Side-chain substitutions in a nanobody against bacterial 3-isopropylmalate dehydratase

The surface covered by the binder on this bacterial 3-isopropylmalate dehydratase consisted of a short strand, parts of nearby helices and several loops, including the amino terminus.

Target sequence: MRDIAVDAVFVGSCTNGRIEDLRVVADILRGRKVAEGVQMLVVPGSMRVRAQAESEGLGQIFTAAGAQWRQAGCSMCLGMNPDQLSPGQRCASTSNRNFEGRQGKGGRTHLVSPAVAAATAVRGKLSSPADLNS

Starting nanobody (VHH) sequence: AVQLQASGGGFVQPGGSLRLSCAASGFHMMMGLNGWFRQAPGKEREFVSYIFISNHAQYYEDSVKGRFTISRDNSKNTVYLQMNSLRAEDTATYYCAAYDSWSDRSPTWQYWGQGTQVTVSS

Co-folded model of the target and the binder:
């Protein structure tokens, strides 16, 4: 895998972020830390998904790893948005408007699966889950 | 050379079903995604769905949610679109697409098939 460093990792959004995705991310983050210099946001897709994640202890796993565990639908509140990155920023995200035929602006976003997003957050560069077991 | 070959289009009555296939060759899609788009005559190409190759997480345009299902057979390097409850407005040429998540140069879909025609009419 090529070494492509990222500044941020986004999992989920106000229209995305299924409980299945959150479980995959939590499983990978358990016992691990988000890399220094990487900002990771985890956004549940709905209040129901957030409640389920809390009941399963996933929120504690995210915060213990150093990720920001967000309210449903509030990824925009931090000024961090995979569709509105600053020039020169690079992120890995599970969602992005460019891949839906809509124009995104700002930095560079790599659209990745939830598992790759989690591994990338841990390593600070685009990574697969297998890269964590070496 | 990368080639995407879409097939499975045809004529169907409203309420009917079709399954589209898109076989890939020459593309190493280990860490990427496939998508489906469609374009009706005189209209802009519009997004339908995409699926991640490694874990099959899938996403849909609102107008097709609950009616269309994207899926993938990794052993055959083939993506499918199961279209149920078809309507006249689903009439279009359907295109499959592919993207390598590790692409450093391409900000969006890199490869496109030639398309397959779907016609929904009574």
């Amino acid at each position: 895998m090529r070494d492509i460093a990222v500044d941020a990792v986004f999992v989920g959004s106000c229209t995305n972020g299924r409980i299945e995705d959150l479980r995959v991310v939590a499983d990978i983050l358990r016992g691990r830390k988000v890399a220094e210099g990487v900002q990771m946001l985890v956004v549940p897709g709905s209040m129901r998904v957030r409640a389920q994640a809390e009941s399963e202890g996933l929120g504690q796993i995210f915060t213990a790893a150093g990720a920001q565990w967000r309210q449903a639908g509030c990824s925009m509140c931090l000024g961090m948005n995979p569709d509105q990155l600053s020039p020169g920023q690079r992120c890995a995200s599970t969602s992005n408007r460019n891949f839906e035929g809509r124009q995104g602006k700002g930095g560079r976003t790599h659209l990745v699966s939830p598992a790759v997003a989690a591994a990338t957050a841990v390593r600070g560069k685009l990574s697969s889950p297998a890269d964590l077991n070496s | 050379a990368v080639q995407l070959q879409a097939s499975g289009g045809g004529f169907v009555q409203p309420g009917g079903s079709l399954r589209l296939s898109c076989a890939a060759s020459g593309f190493h899609m280990m860490m990427g995604l496939n998508g489906w788009f469609r374009q009706a005559p005189g209209k802009e190409r519009e997004f339908v769905s995409y699926i991640f190759i490694s874990n099959h997480a899938q996403y849909y345009e609102d107008s097709v949610k609950g009616r269309f299902t994207i899926s993938r057979d990794n052993s055959k390097n083939t993506v499918y679109l199961q279209m149920n409850s078809l309507r006249a407005e689903d009439t279009a040429t359907y295109y499959c697409a592919a993207y390598d998540s590790w692409s450093d140069r391409s900000p969006t879909w890199q490869y496109w098939g030639q398309g397959t025609q779907v016609t929904v009419s009574s």

All structures and effects on binding were computed from predictions of the interface, and none was measured. Residues are numbered sequentially along each chain, without an antibody scheme, and belong to the binder unless assigned to the target. Each candidate was made from the running best and compared with it. Initially this was the starting design, which could not be placed reliably on the target.

1. F52I replaced a CDR2 phenylalanine, whose contacts were unknown, with a smaller, branched side chain. Modelled with the target, the variant was seemingly a weaker binder. Its placement was also uncertain, so no contact explained the result.

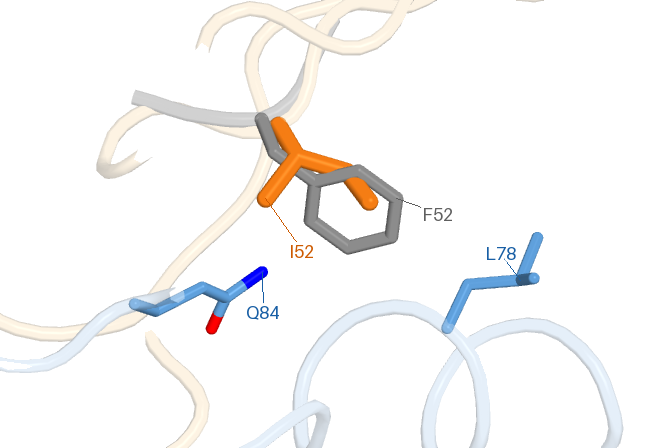
F52I near target L78 and Q84, with the old binder laid onto the new pose, the old side chain gray, the new one orange and target residues blue. Each close-up shows one of several predicted models, with close polar atoms joined by dashes; only those that persist from model to model count as bonds in the text.

2. Y50K/P107Y put a positive charge in CDR2 and exchanged a rigid CDR3 proline for an aromatic residue. Neither original residue had known partners. Predicted binding was impaired. The complex remained ill defined, and the two effects could not be separated.

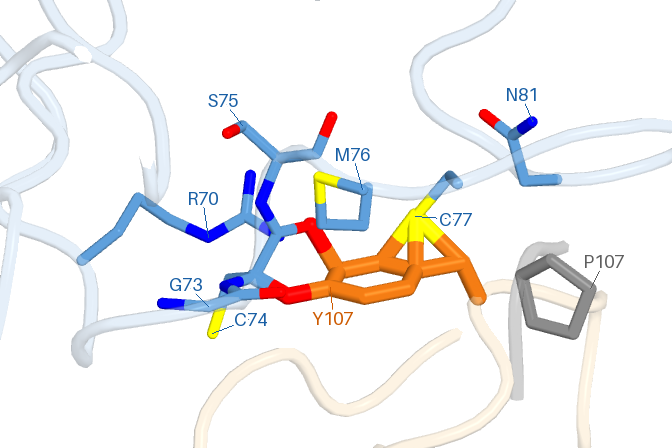
P107Y near target R70, C74, M76 and N81, with the old binder laid onto the new pose.

3. Y99R/T108Y removed an aromatic ring from one CDR3 position and added one at another, both without established contacts. On this prediction, the pair would make binding weaker. No dependable structure emerged to show why.

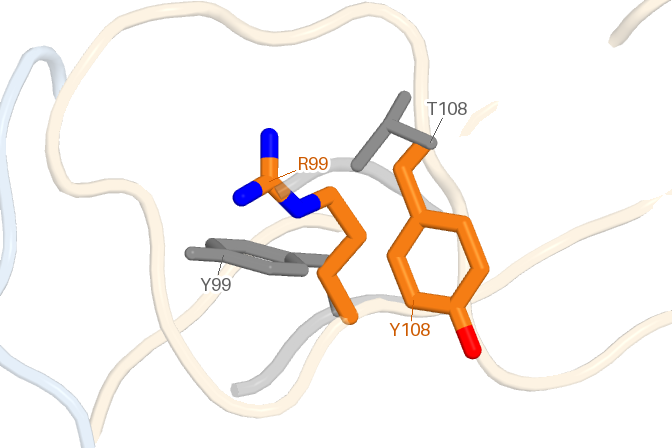
Y99R/T108Y, with the old binder laid onto the new pose and no target residue close enough to draw.

4. L33F/Y59W enlarged side chains in CDR1 and CDR2 whose partners were undetermined. The modelled variant appeared to bind less well. The added bulk may have been hard to accommodate, but the geometry was too uncertain to tell.

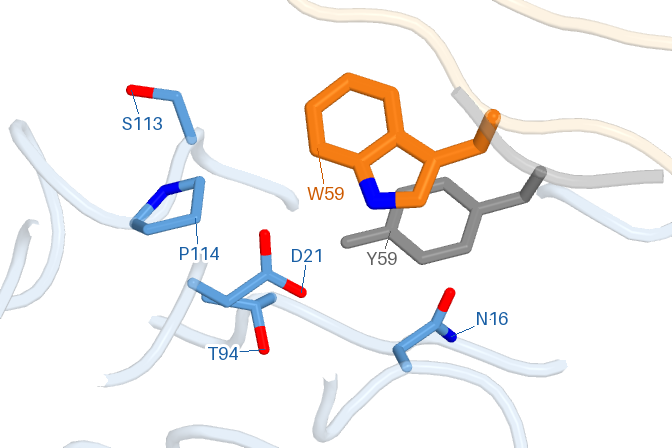
Y59W with target N16, D21, T94, S113 and P114.

5. Y99K/S106E introduced opposite charges at CDR3 positions with no assignable contacts. Computed binding was impaired. The variant had no settled orientation from which to infer a cause.

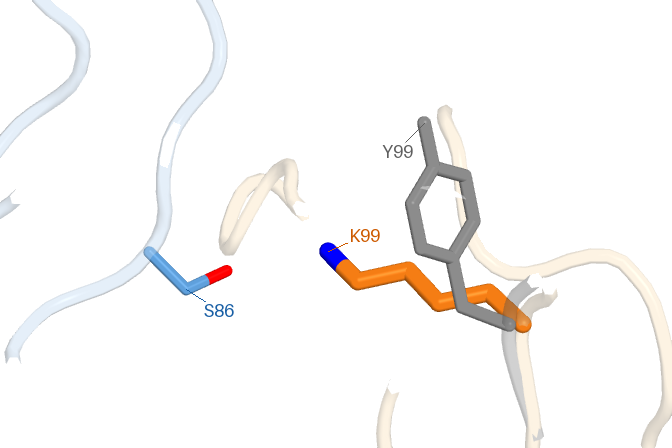
Y99K near target S86, with the old binder laid onto the new pose.

6. Y50F/S101M replaced hydroxyl-bearing residues of unknown role in CDR2 and CDR3 with nonpolar ones. The prediction was for weaker binding. Lost hydrogen bonding was a possible cause, though the model was too doubtful to support it.

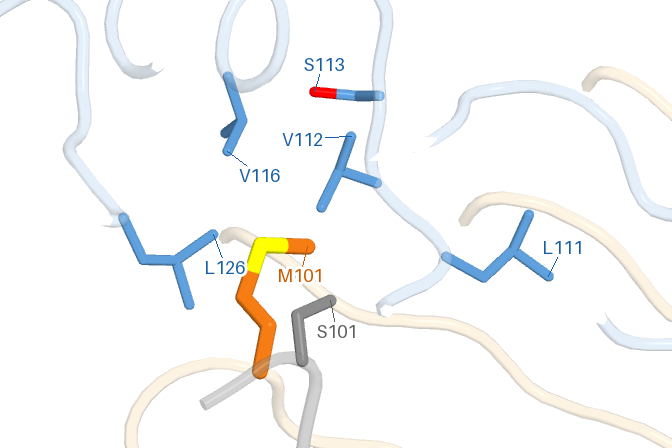
S101M with target L111, V112, S113, V116 and L126.

7. S54D exchanged a CDR2 serine, whose partners were likewise unknown, for a negatively charged aspartate. Modelled in complex, the variant was seemingly a far stronger binder. The nanobody now took up a well-defined position, with D54 hydrogen-bonded to target S113. That serine lay just before a helix, where a short carboxylate is often favored, so D54 may have anchored the loop. This candidate became the running best.

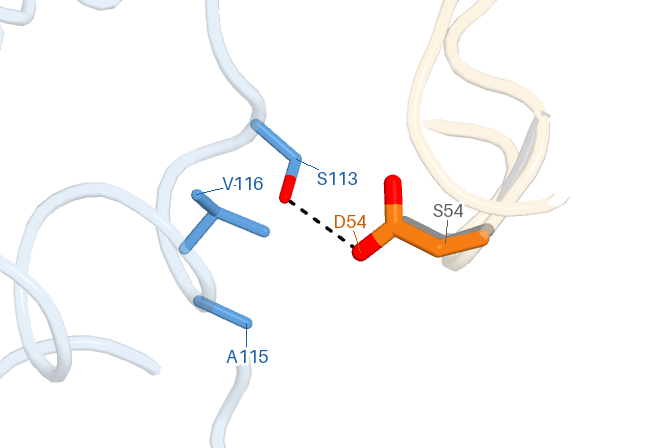
S54D with target S113, A115 and V116.

8. W102I/T108M altered CDR3. W102 had rested against target M1, V116, L126 and S127, its backbone hydrogen-bonded to target R2, while T108 had lain against target F99. Predicted binding was impaired. I102 only grazed the target, and M108 made no lasting contact. Contacts of F47 with target E100 and Y99 with target F99 also disappeared, although M31 and P107 gained others. Loss of the broad indole ring was a plausible cause, but the pair did not isolate it.

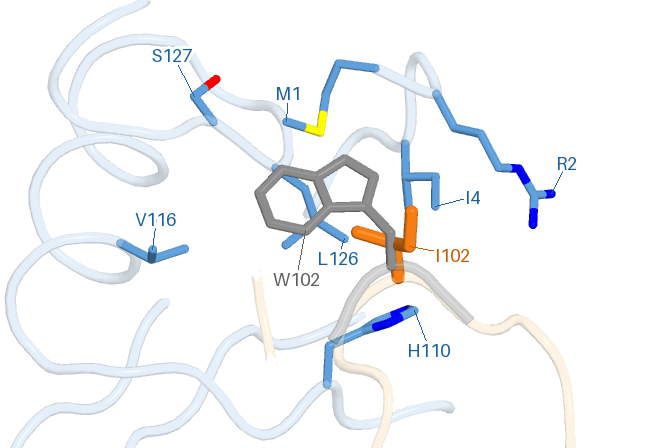
W102I with target M1, R2, I4, V116, L126 and S127.

9. Y59W enlarged a CDR2 tyrosine that had touched target N16 and hydrogen-bonded to target D21. On this prediction, binding would be about the same. W59 still lay against target N16 and bonded to target E100 instead, while M31 gained contact with target V116. One polar interaction apparently stood in for another, and the running best kept Y59.

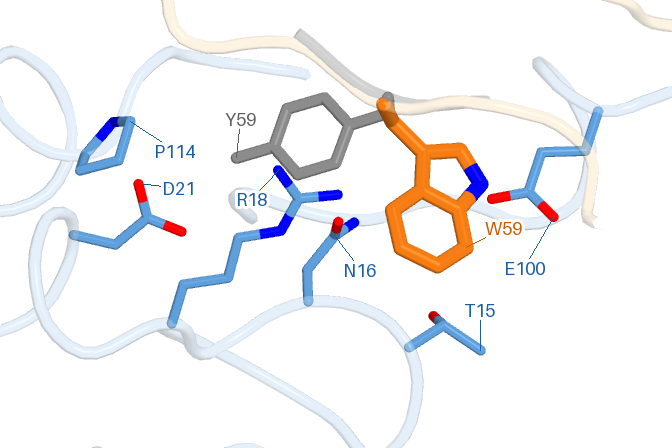
Y59W with target N16, R18, D21 and E100.

10. S101D/P107L changed a CDR3 serine that had hydrogen-bonded through its backbone to target H110 and had also bonded to the backbone of target L111. P107 had only brushed target N96, F99 and T109. The modelled variant appeared to be a far weaker binder, and it could no longer be placed with confidence. A charge pressed against the target strand may have disrupted those bonds, or removing proline may have loosened the loop.

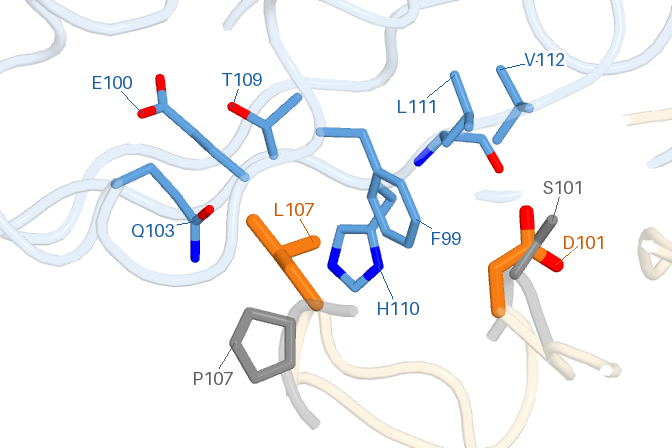
S101D/P107L with target F99, T109, H110 and L111.

11. N55L/H56G changed adjacent CDR2 residues. N55 had lightly touched target S113, P114 and A115, whereas H56 had no consistent partner. Computed binding was improved. L55 made only glancing contact with target V24 and A115, and G56 made no steady contact. F47 lost its contact with target E100, and W109 its hydrogen bond to the backbone of target F99. These changes did not readily explain the gain, although leucine may have suited its nonpolar neighbors and glycine may have eased the turn. Both substitutions were carried forward.

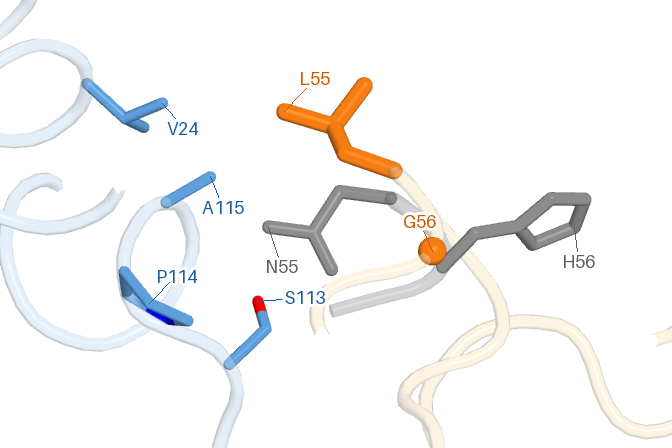
N55L/H56G with target V24, S113, P114 and A115.

12. L33A/S106G shortened a CDR1 leucine that had lain against target L111 and a CDR3 serine with no stable partner. The pair was predicted to make binding stronger. Neither new residue engaged the target steadily, so direct contacts offered no explanation. The smaller residues perhaps let the loops settle more comfortably, and both joined the running best.

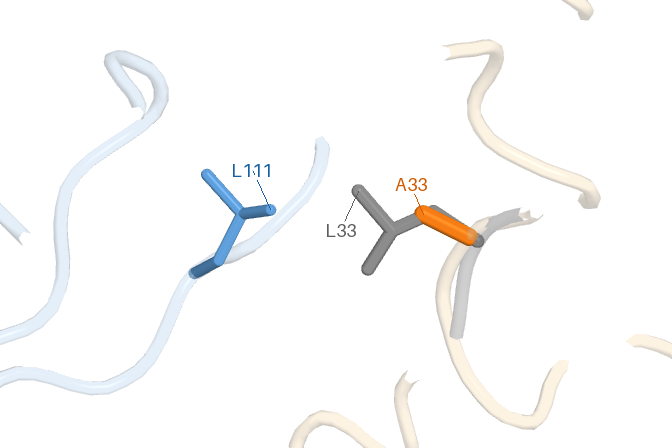
L33A with target L111.

13. Y50G/Y99W replaced two tyrosines. Y50, in CDR2, had hydrogen-bonded to the backbone of target T94 and N96 and pressed against target N96 and L111. Y99, in CDR3, had contacted target F99 and L111 and bonded to the latter's backbone. In the model, the variant was seemingly a weaker binder. G50 scarcely reached the target, while W99 lay against target N98 and L111 without the hydrogen bond. F47 and Y59 gained contacts, and A57 left target P114. Losing the bonds to the target backbone probably mattered, though neither substitution could be blamed alone.

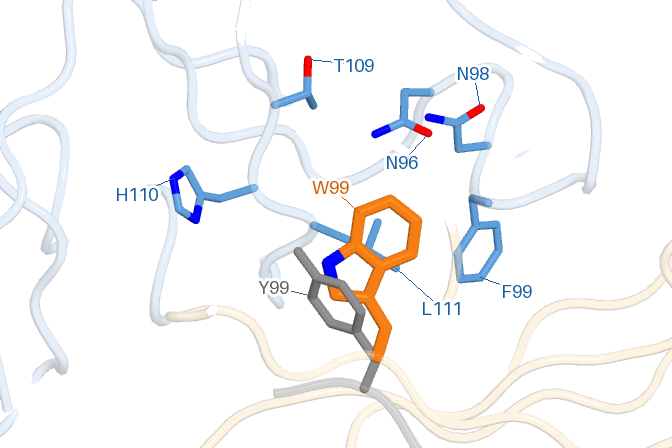
Y99W with target N96, N98, F99 and L111.

14. Y50R placed arginine where tyrosine had bonded to the backbone of target T94 and N96 and touched target L111. Predicted binding was essentially preserved. R50 retained the interactions with target T94 and L111 and formed a salt bridge with target E100. F47 and P107 gained contacts, while W109 left target L111. A long hydrogen-bond donor could apparently do the tyrosine's work, but the running best was unchanged.

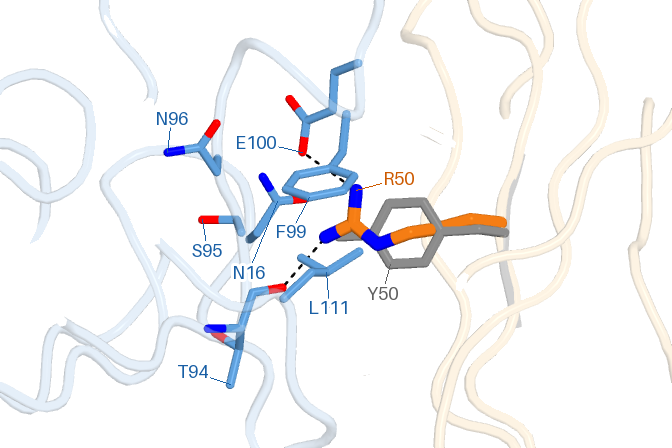
Y50R with target T94, N96, E100 and L111.

15. Y59T shortened the CDR2 residue that had rested on target N16 and D21 and hydrogen-bonded to the latter. On this prediction, binding would be little different. T59 bonded to target N16, and M31, F47 and P107 gained contacts, while Y50 lost target N96 and W109 lost target L111. Together with Y59W, this suggested a position tolerant of hydrogen-bonding side chains of quite different sizes. Y59 was retained.

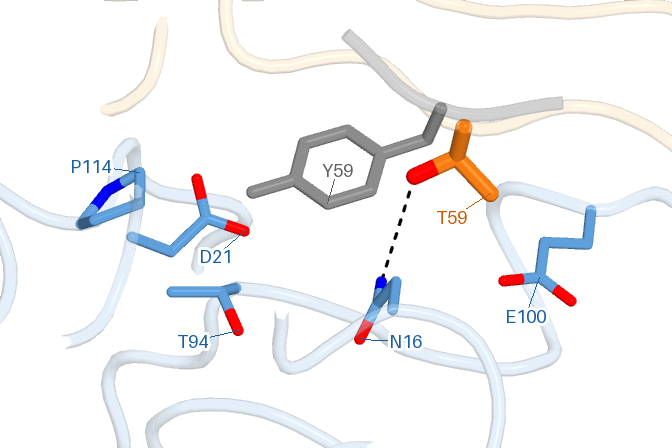
Y59T with target N16, D21, T94, E100 and P114.

16. Y99S removed the CDR3 side chain that had lain against target F99 and L111, at a position hydrogen-bonded to the backbone of target L111. The modelled variant was seemingly a far weaker binder, with no reliable placement on the target. Serine kept a hydroxyl but presumably lacked both the reach to make that bond and the bulk to cover the nonpolar patch.

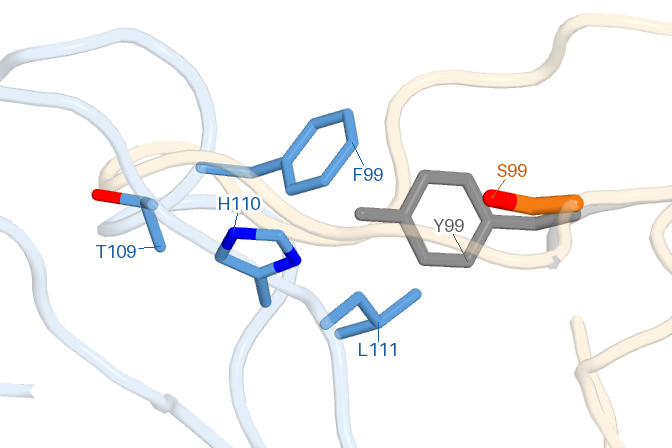
Y99S with target F99, T109, H110 and L111, the variant laid onto the earlier design's pose.

17. W102F reduced the CDR3 ring that had spanned target M1, I4, V116, L126 and S127. Computed binding was impaired. F102 kept the last three partners and engaged target R2 through packing and a backbone hydrogen bond, but lost target M1 and I4. Y50 also lost target N96, although M31, F47 and S101 gained contacts. The smaller ring probably covered this largely nonpolar patch less completely.

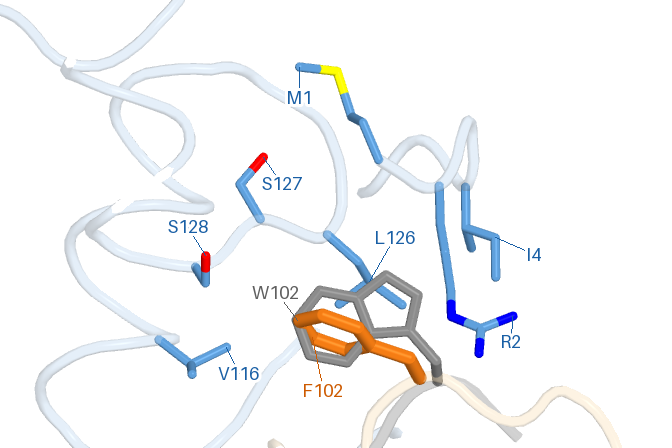
W102F with target M1, R2, I4, V116, L126 and S127.

The best design overall was candidate 12, which carried L33A/S54D/N55L/H56G/S106G. It had a confidently modelled interface and was predicted to bind far better than the start.

Final sequence: AVQLQASGGGFVQPGGSLRLSCAASGFHMMMGANGWFRQAPGKEREFVSYIFIDLGAQYYEDSVKGRFTISRDNSKNTVYLQMNSLRAEDTATYYCAAYDSWSDRGPTWQYWGQGTQVTVSS

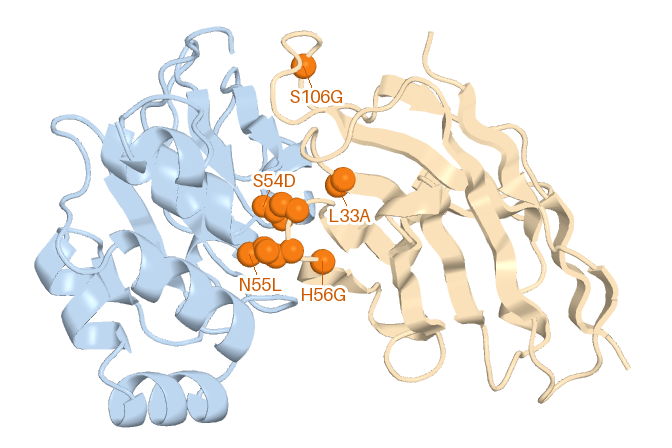
The whole final complex, with the target pale blue, the binder pale orange and the side chains that differ from the start as orange spheres.

The predictions favored a binder that surrounded target L111 with aromatic side chains, namely Y50, F52, Y99 and W109, and hydrogen-bonded to the nearby target backbone through Y50, Y99 and S101. Single substitutions gave the clearest support to aspartate at binder position 54, facing target S113, tyrosine at 99, and tryptophan at 102, over the patch between target M1 and L126. Phenylalanine was preferred to isoleucine at 52, though only in an uncertain complex. Position 50 accepted tyrosine or arginine, both long hydrogen-bond donors, and position 59 accepted tyrosine, tryptophan or threonine.

Leucine at 55, beside target V24, and small residues at 33, 56 and 106 were favored, but were tested only in pairs. The predictions argued against shrinking Y99 or W102. Less certainly, because other substitutions came with them, they also disfavored a positive charge or tryptophan at 99, aspartate or methionine at 101, and glycine, lysine or phenylalanine at 50.